Student: What are the two sequences?

Tutor: The target is a nucleoside deaminase from Pseudomonadota, possibly just one domain: MLSVLVHKGQIIGRGHNQRIQSGSVIRHGETDCLERAGRLPAEVYAESTLYTTLSPCIMCSGTVLLYKIPRVVISENLNFTGEEELLKSRGVDVMVINDIETIAMMRSFIQENPTIWHEDIGERSVDEEGSGPPLYS

The starting design is a 77-residue minibinder: QSALANISEEALEREIRMLRRQIRRARRLKRRAKSSSRAAREEFATFADKLVLRAAAIGVPDPRIERLWEEINEILQ

Co-folded model of the target and the binder:
């Protein structure tokens, strides 16, 4: 789960979900990306595109709106659909690529890491017979 | 979290080769976009968006990946 911030053809930030690496509950790919881009004038965010592998959750969508980032490009929204409609309703240009390889990769990650996935999207784990958690999308 | 955090070296080499091919194609499309053709400009813009996301999907810290990000940054300018 990764994100990239681009301003006028310049990559100014790259981030990834920090739940495993640093135990962070706030730094998803998007928020980690913005943190790594650093303290910038408002005009920079307002002229930027955010690229992200998954549909941004309510927390990450809030940062897009706060900083008035005008465009978001999303690899896939099948495994998780965040607040795309909220973003569109506020005038954000939202594009979903529906990248098949990303969809398959995320499905495998969720199957292999169900507890981490449920925690990251703010949901309780669902136990199944045989200890296999269900897929979410 | 990196979707490819547990990638084997063999699989990483495949992704790097694929990304290098995509970078070469992006450079060709960028040159064609200089023609001022609307279709050529749109083709490049769409491919560049996809290129950024494909590179982002490879979330492992590797010098080869960092060099590819430098090339992608040049393409986007």
């Amino acid at each position: 789960m990764l994100s990239v911030l681009v301003h006028k053809g310049q990559i100014i930030g790259r981030g990834h979900n920090q739940r495993i690496q640093s135990g962070s509950v706030i730094r998803h790919g998007e928020t980690d990306c913005l943190e790594r881009a650093g303290r910038l004038p408002a005009e920079v965010y307002a002229e930027s595109t955010l690229y992200t592998t998954l549909s941004p959750c309510i927390m990450c969508s809030g940062t897009v709106l706060l900083y008035k980032i005008p465009r978001v490009v999303i690899s896939e929204n099948l495994n998780f659909t965040g607040e795309e409609e909220l973003l569109k309703s506020r005038g954000v240009d939202v594009m979903v690529i529906n990248d098949i390889e990303t969809i398959a990769m995320m499905r495998s990650f969720i199957q292999e890491n169900p507890t981490i996935w449920h925690e990251d999207i703010g949901e309780r784990s669902v136990d199944e017979e045989g200890s296999g958690p269900p897929l979410y999308s | 979290q990196s979707a490819l955090a547990n990638i084997s070296e063999e699989a990483l080499e495949r992704e790097i080769r694929m990304l290098r091919r995509q970078i070469r194609r992006a450079r060709r499309l960028k040159r064609r976009a200089k023609s001022s053709s609307r279709a050529a400009r749109e083709e490049f813009a769409t491919f560049a968006d996809k290129l950024v996301l494909r590179a982002a999907a490879i979330g492992v810290p590797d010098p080869r990946i960092e060099r590819l990000w430098e090339e992608i940054n040049e393409i986007l300018q």

Student: Where does it sit?

Tutor: Against target strands carrying V4, I11, R14 and Y51, loops carrying G9, I97 and D99, and a helix carrying E101 and M105. All structures and outcomes here are computed, not measured.

Student: What do the binder swaps A57->L and N73->R do?

Tutor: This mutant is predicted to weaken binding. In helix 2, L57 reaches the target's L2, T53 and M105, but in helix 3, R73 loses asparagine's hydrogen bond to the target's I11 backbone. That loss may outweigh the added packing.

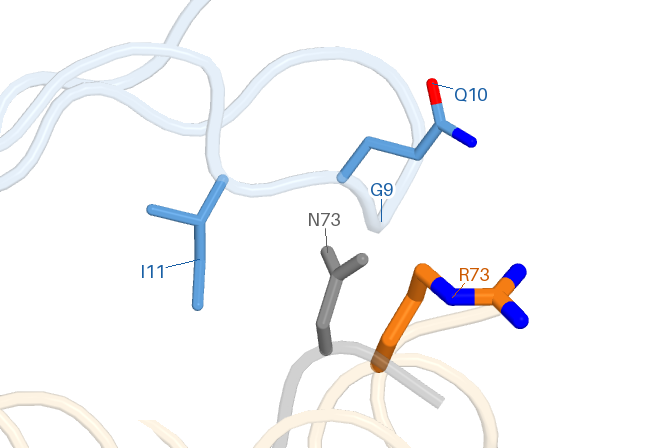
N73->R near target G9, Q10 and I11, with the old side chain gray, the new orange and target residues blue. Only one of the repeated predictions is pictured each time, with dashes for its possible hydrogen bonds; the text counts only contacts that most of the models share.

Student: And E66->A with N73->S?

Tutor: Predicted binding is essentially unchanged. A66, in helix 3, gives up a salt bridge to target R14, while S73 hydrogen-bonds to the backbone of G9 instead of I11. The bridge may be dispensable, or the swaps may offset each other.

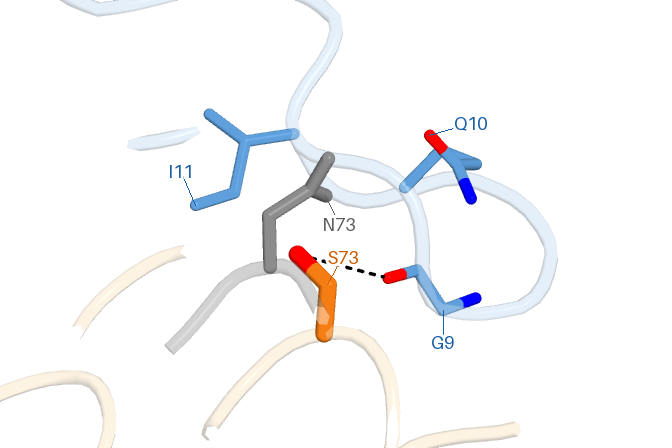
N73->S near target G9, Q10 and I11.

Student: What about E15->R?

Tutor: It is predicted to strengthen binding and becomes the best design so far. The helix 1 glutamate makes no lasting contact, whereas arginine lies against target M105. Positive charge probably also suits the nearby target E101.

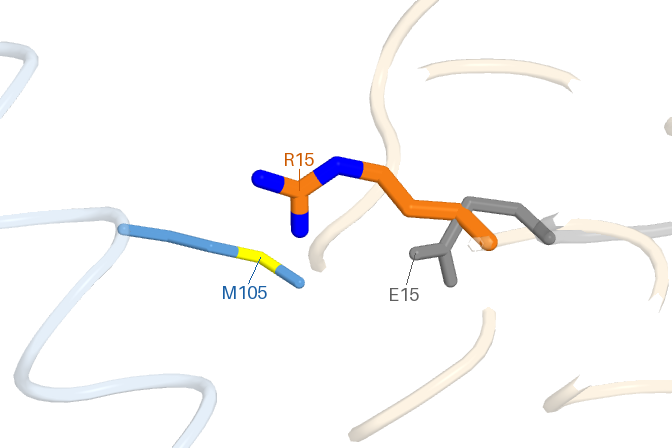
E15->R near target M105.

Student: How about D49->Y, L53->H and R54->M?

Tutor: Together they are predicted to diminish binding sharply, and the binder can no longer be placed reliably. These helix 2 swaps remove D49's bonds to target Y51 and R71, R54's salt bridge to target D99, and a leucine nestled between Y51 and I97. Any of these losses could be responsible.

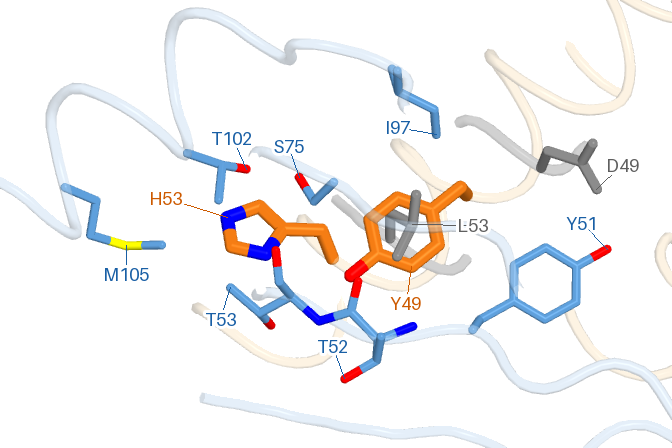
L53->H and D49->Y near target Y51, T52, S75 and I97.

Student: S2->N, A57->K and L76->I?

Tutor: The combination is predicted to weaken binding. Position 2 still only grazes target Q21. K57 gains salt bridges to target D99 and E101, but I76 loses I11, and the binder's W69 loses V4. New charge pairs apparently fail to compensate for lost nonpolar packing.

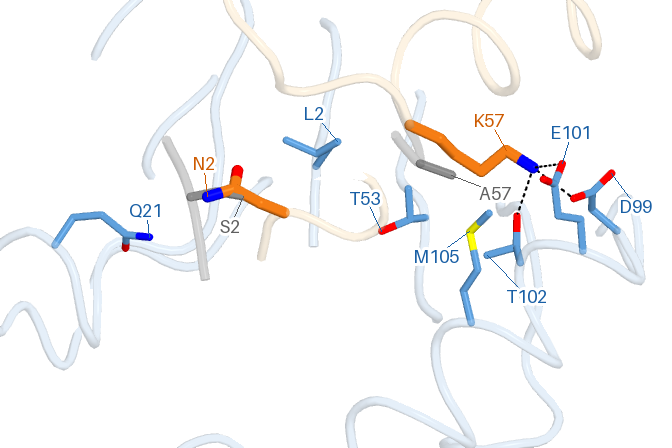
A57->K and S2->N near target Q21, D99, E101 and T102.

Student: What happens with L4->F, R15->K and N73->Q?

Tutor: They are predicted to boost binding, and all carry forward. F4, in the opening loop, rests against target H16, where leucine only brushed F109. Q73 keeps the I11 backbone bond and also touches Q10, while K15 leaves M105. Either the aromatic ring or the longer amide could explain the gain.

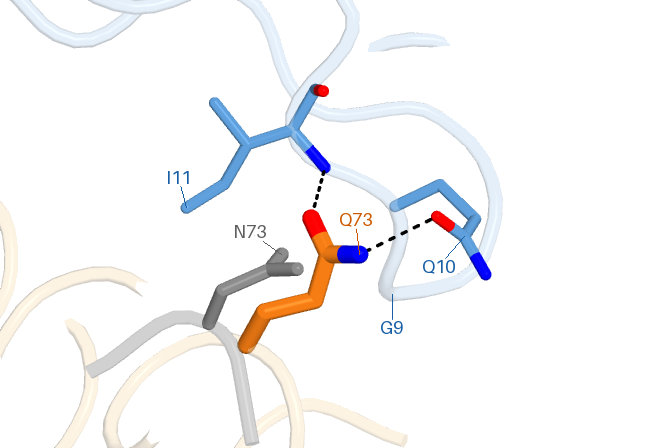
N73->Q near target G9, Q10 and I11.

Student: And K50->R, L53->Y and Q73->Y?

Tutor: Against the best design so far, these are predicted to weaken binding greatly. R50 and Y53 gain hydrogen bonds to the target's I97 backbone and T53, but Y53 loses Y51 and V73. The binder shifts, pulling its V52 and W69 off target V4 and its E66 off R14. The tyrosines may be too bulky.

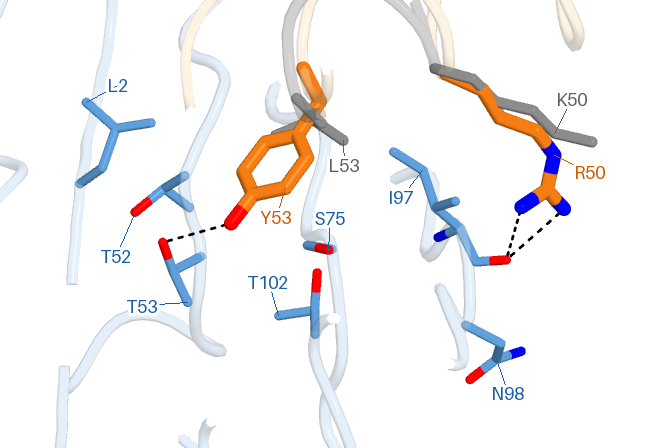
L53->Y and K50->R near target T52, T53, S75 and I97.

Student: What of F4->T with L53->M?

Tutor: The pair is predicted to diminish binding. T4 leaves target H16 and merely skims N113 and I116. M53 retains leucine's partners and adds T53, so the lost ring is the likelier cause, though methionine's flexibility could also cost something.

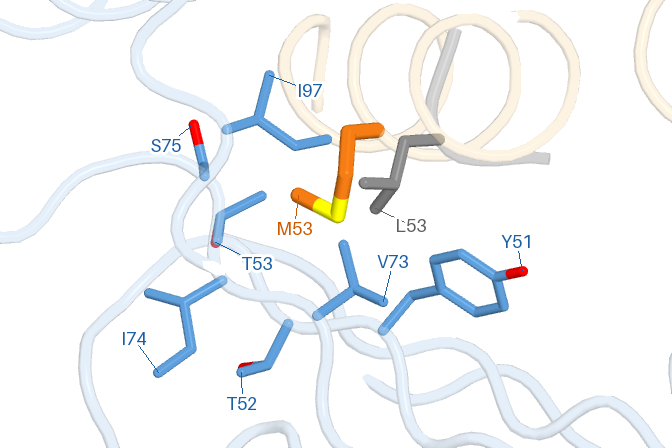
L53->M near target Y51, T52, V73 and I97.

Student: Does Q1->N change anything?

Tutor: Predicted binding stays level, so Q1 remains. Either amide at this chain end only brushes the target around I20. The binder's K15 pairs with target E101 here, without evident benefit.

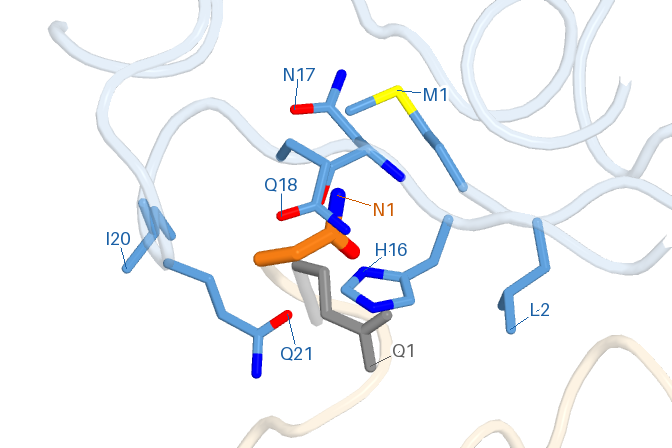
Q1->N near target M1, H16, I20 and Q21.

Student: And A56->S?

Tutor: That swap is predicted to weaken binding. Both residues sit in helix 2, just within reach of target L2 and V4, so contacts don't explain it. Perhaps a hydroxyl suits those nonpolar neighbours poorly, or serine supports the helix less well.

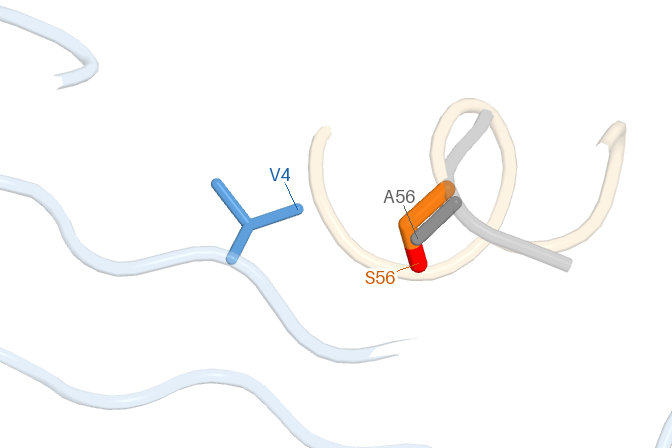
A56->S near target V4.

Student: What about M18->V with V52->I?

Tutor: This mutant is predicted to strengthen binding and is now the best design so far. Position 18, in helix 1, stays clear of the target. I52 meets target V4 and Y51 just as valine does. Its extra carbon may fill the space better, though an indirect effect of V18 remains possible.

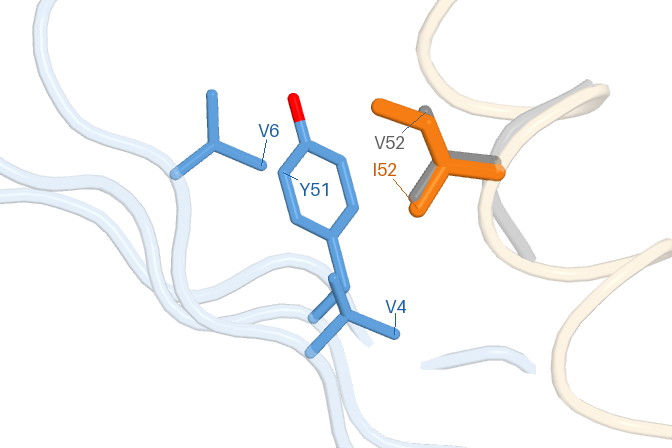
V52->I near target V4, V6 and Y51.

Student: K15->R, F47->H and I58->V?

Tutor: They leave predicted binding about where it is and are not kept. Position 15 trades a salt bridge with target E101 for contact with M105. Positions 47 and 58, in helix 2, have no consistent target partner before or after.

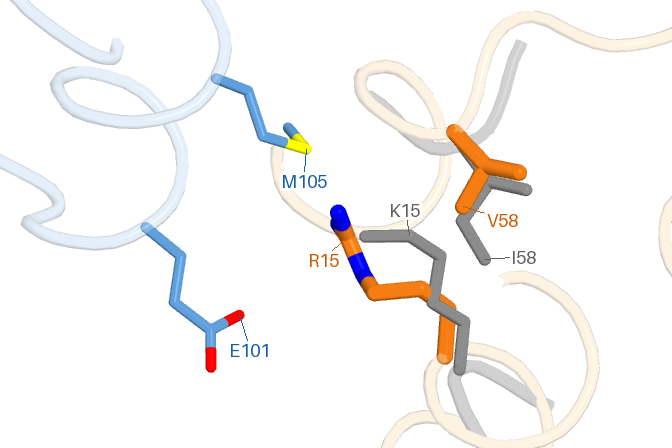
K15->R and I58->V near target E101 and M105.

Student: How does W69->L fare?

Tutor: It is predicted to diminish binding severely. From helix 3, tryptophan spans target V4, I11 and R14, whereas leucine reaches only I11. The binder's Q73 also loses a bond to the G9 backbone, and its L76 loses I11. The broad ring seems to seat the whole helix.

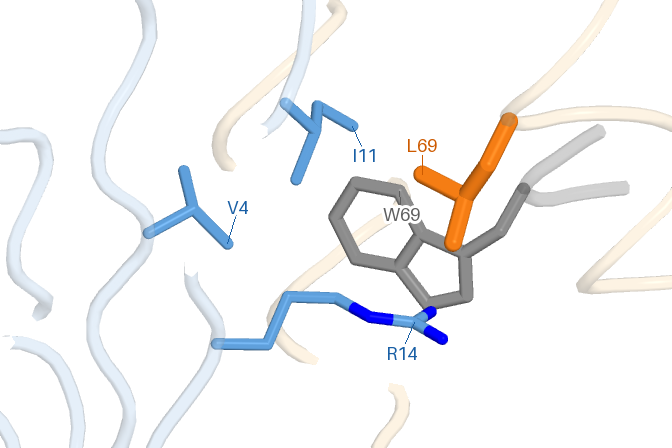
W69->L near target V4, I11 and R14.

Student: And K15->R by itself?

Tutor: No real change in binding is predicted, so lysine stays. Arginine's contact with target M105 appears worth about as much as lysine's bridge to E101. This suggests the earlier gain with K15 comes from F4, Q73 or both.

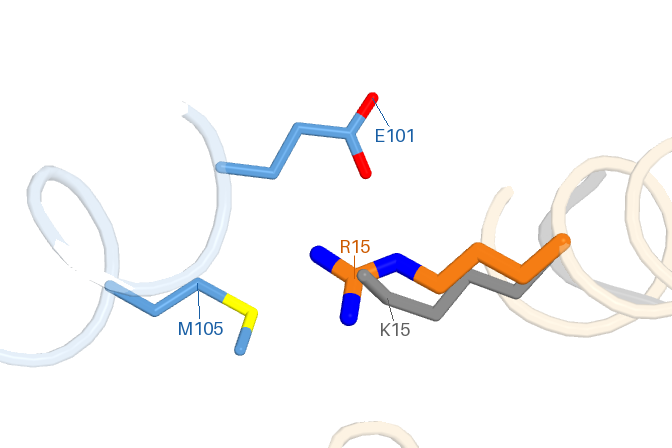
K15->R near target E101 and M105.

Student: What does Q73->R do?

Tutor: Alone, it is predicted to weaken binding. Glutamine hydrogen-bonds to target Q10 and the backbone of G9 and I11, while arginine hardly reaches G9 and I11. An amide can both donate and accept hydrogen bonds, which probably suits this exposed backbone better than a long, charged donor.

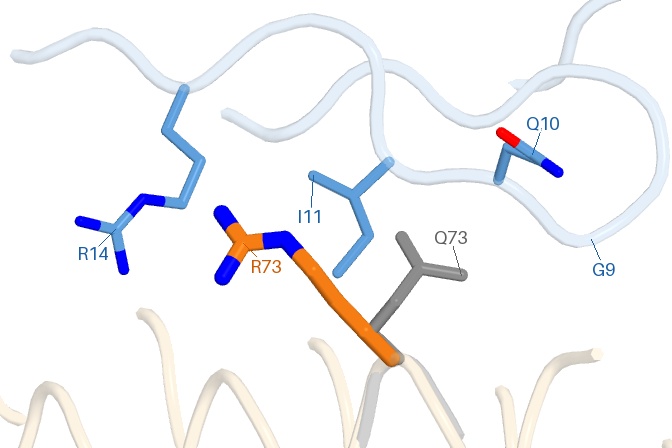
Q73->R near target G9, Q10, I11 and R14.

Student: And K15->R, F47->H and P61->D?

Tutor: Predicted binding holds steady, and these swaps are dropped. R15 again exchanges target E101 for M105, while position 47 and loop position 61 remain out of contact.

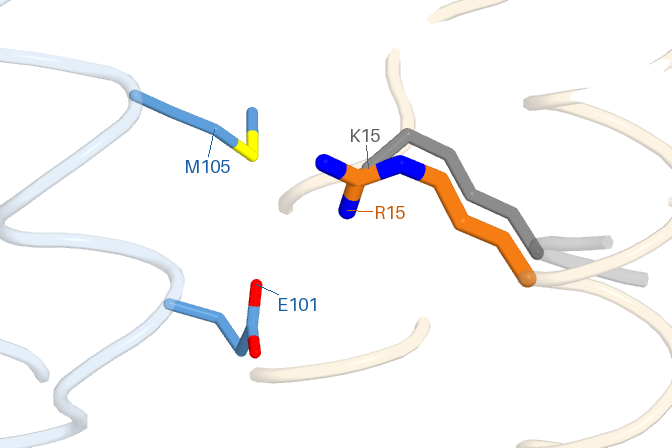
K15->R near target E101 and M105.

Student: Which design is best overall?

Tutor: The one carrying L4->F, E15->K, M18->V, V52->I and N73->Q, which is predicted to bind far more strongly than the start: QSAFANISEEALERKIRVLRRQIRRARRLKRRAKSSSRAAREEFATFADKLILRAAAIGVPDPRIERLWEEIQEILQ

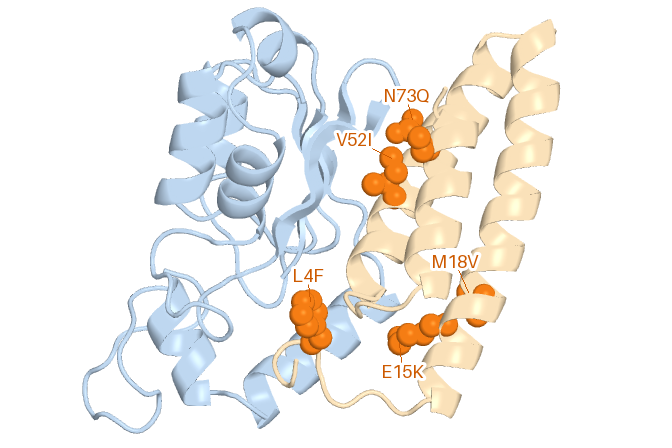
The final complex, with the target pale blue, the binder pale orange and side chains differing from the start as orange spheres.

Student: So what does this target want from a binder?

Tutor: The predictions favor nonpolar cover for its strands. The clearest case is the binder's W69, lying across target V4, I11 and R14. Alongside it, I52 covers V4 and Y51, L53 fits between Y51 and I97, and L76 meets G9 and I11. Position 56 does better with alanine than serine, and an aromatic ring at 4 probably helps against target H16.

Among polar residues, they favor glutamine at 73 for the target backbone around Q10, and lysine or arginine at 15 near E101 and M105. The binder's D49, R54 and E66 pair with target R71, D99 and R14, though none is tested alone and E66 may be optional.

Avoid shrinking W69 or putting arginine at 73. Be wary of rings at 53, tyrosine at 73 and long side chains at 57, although these appear only in combined swaps. Extra hydrogen bonds and salt bridges look like a poor trade when they come with lost packing on target V4 and I11.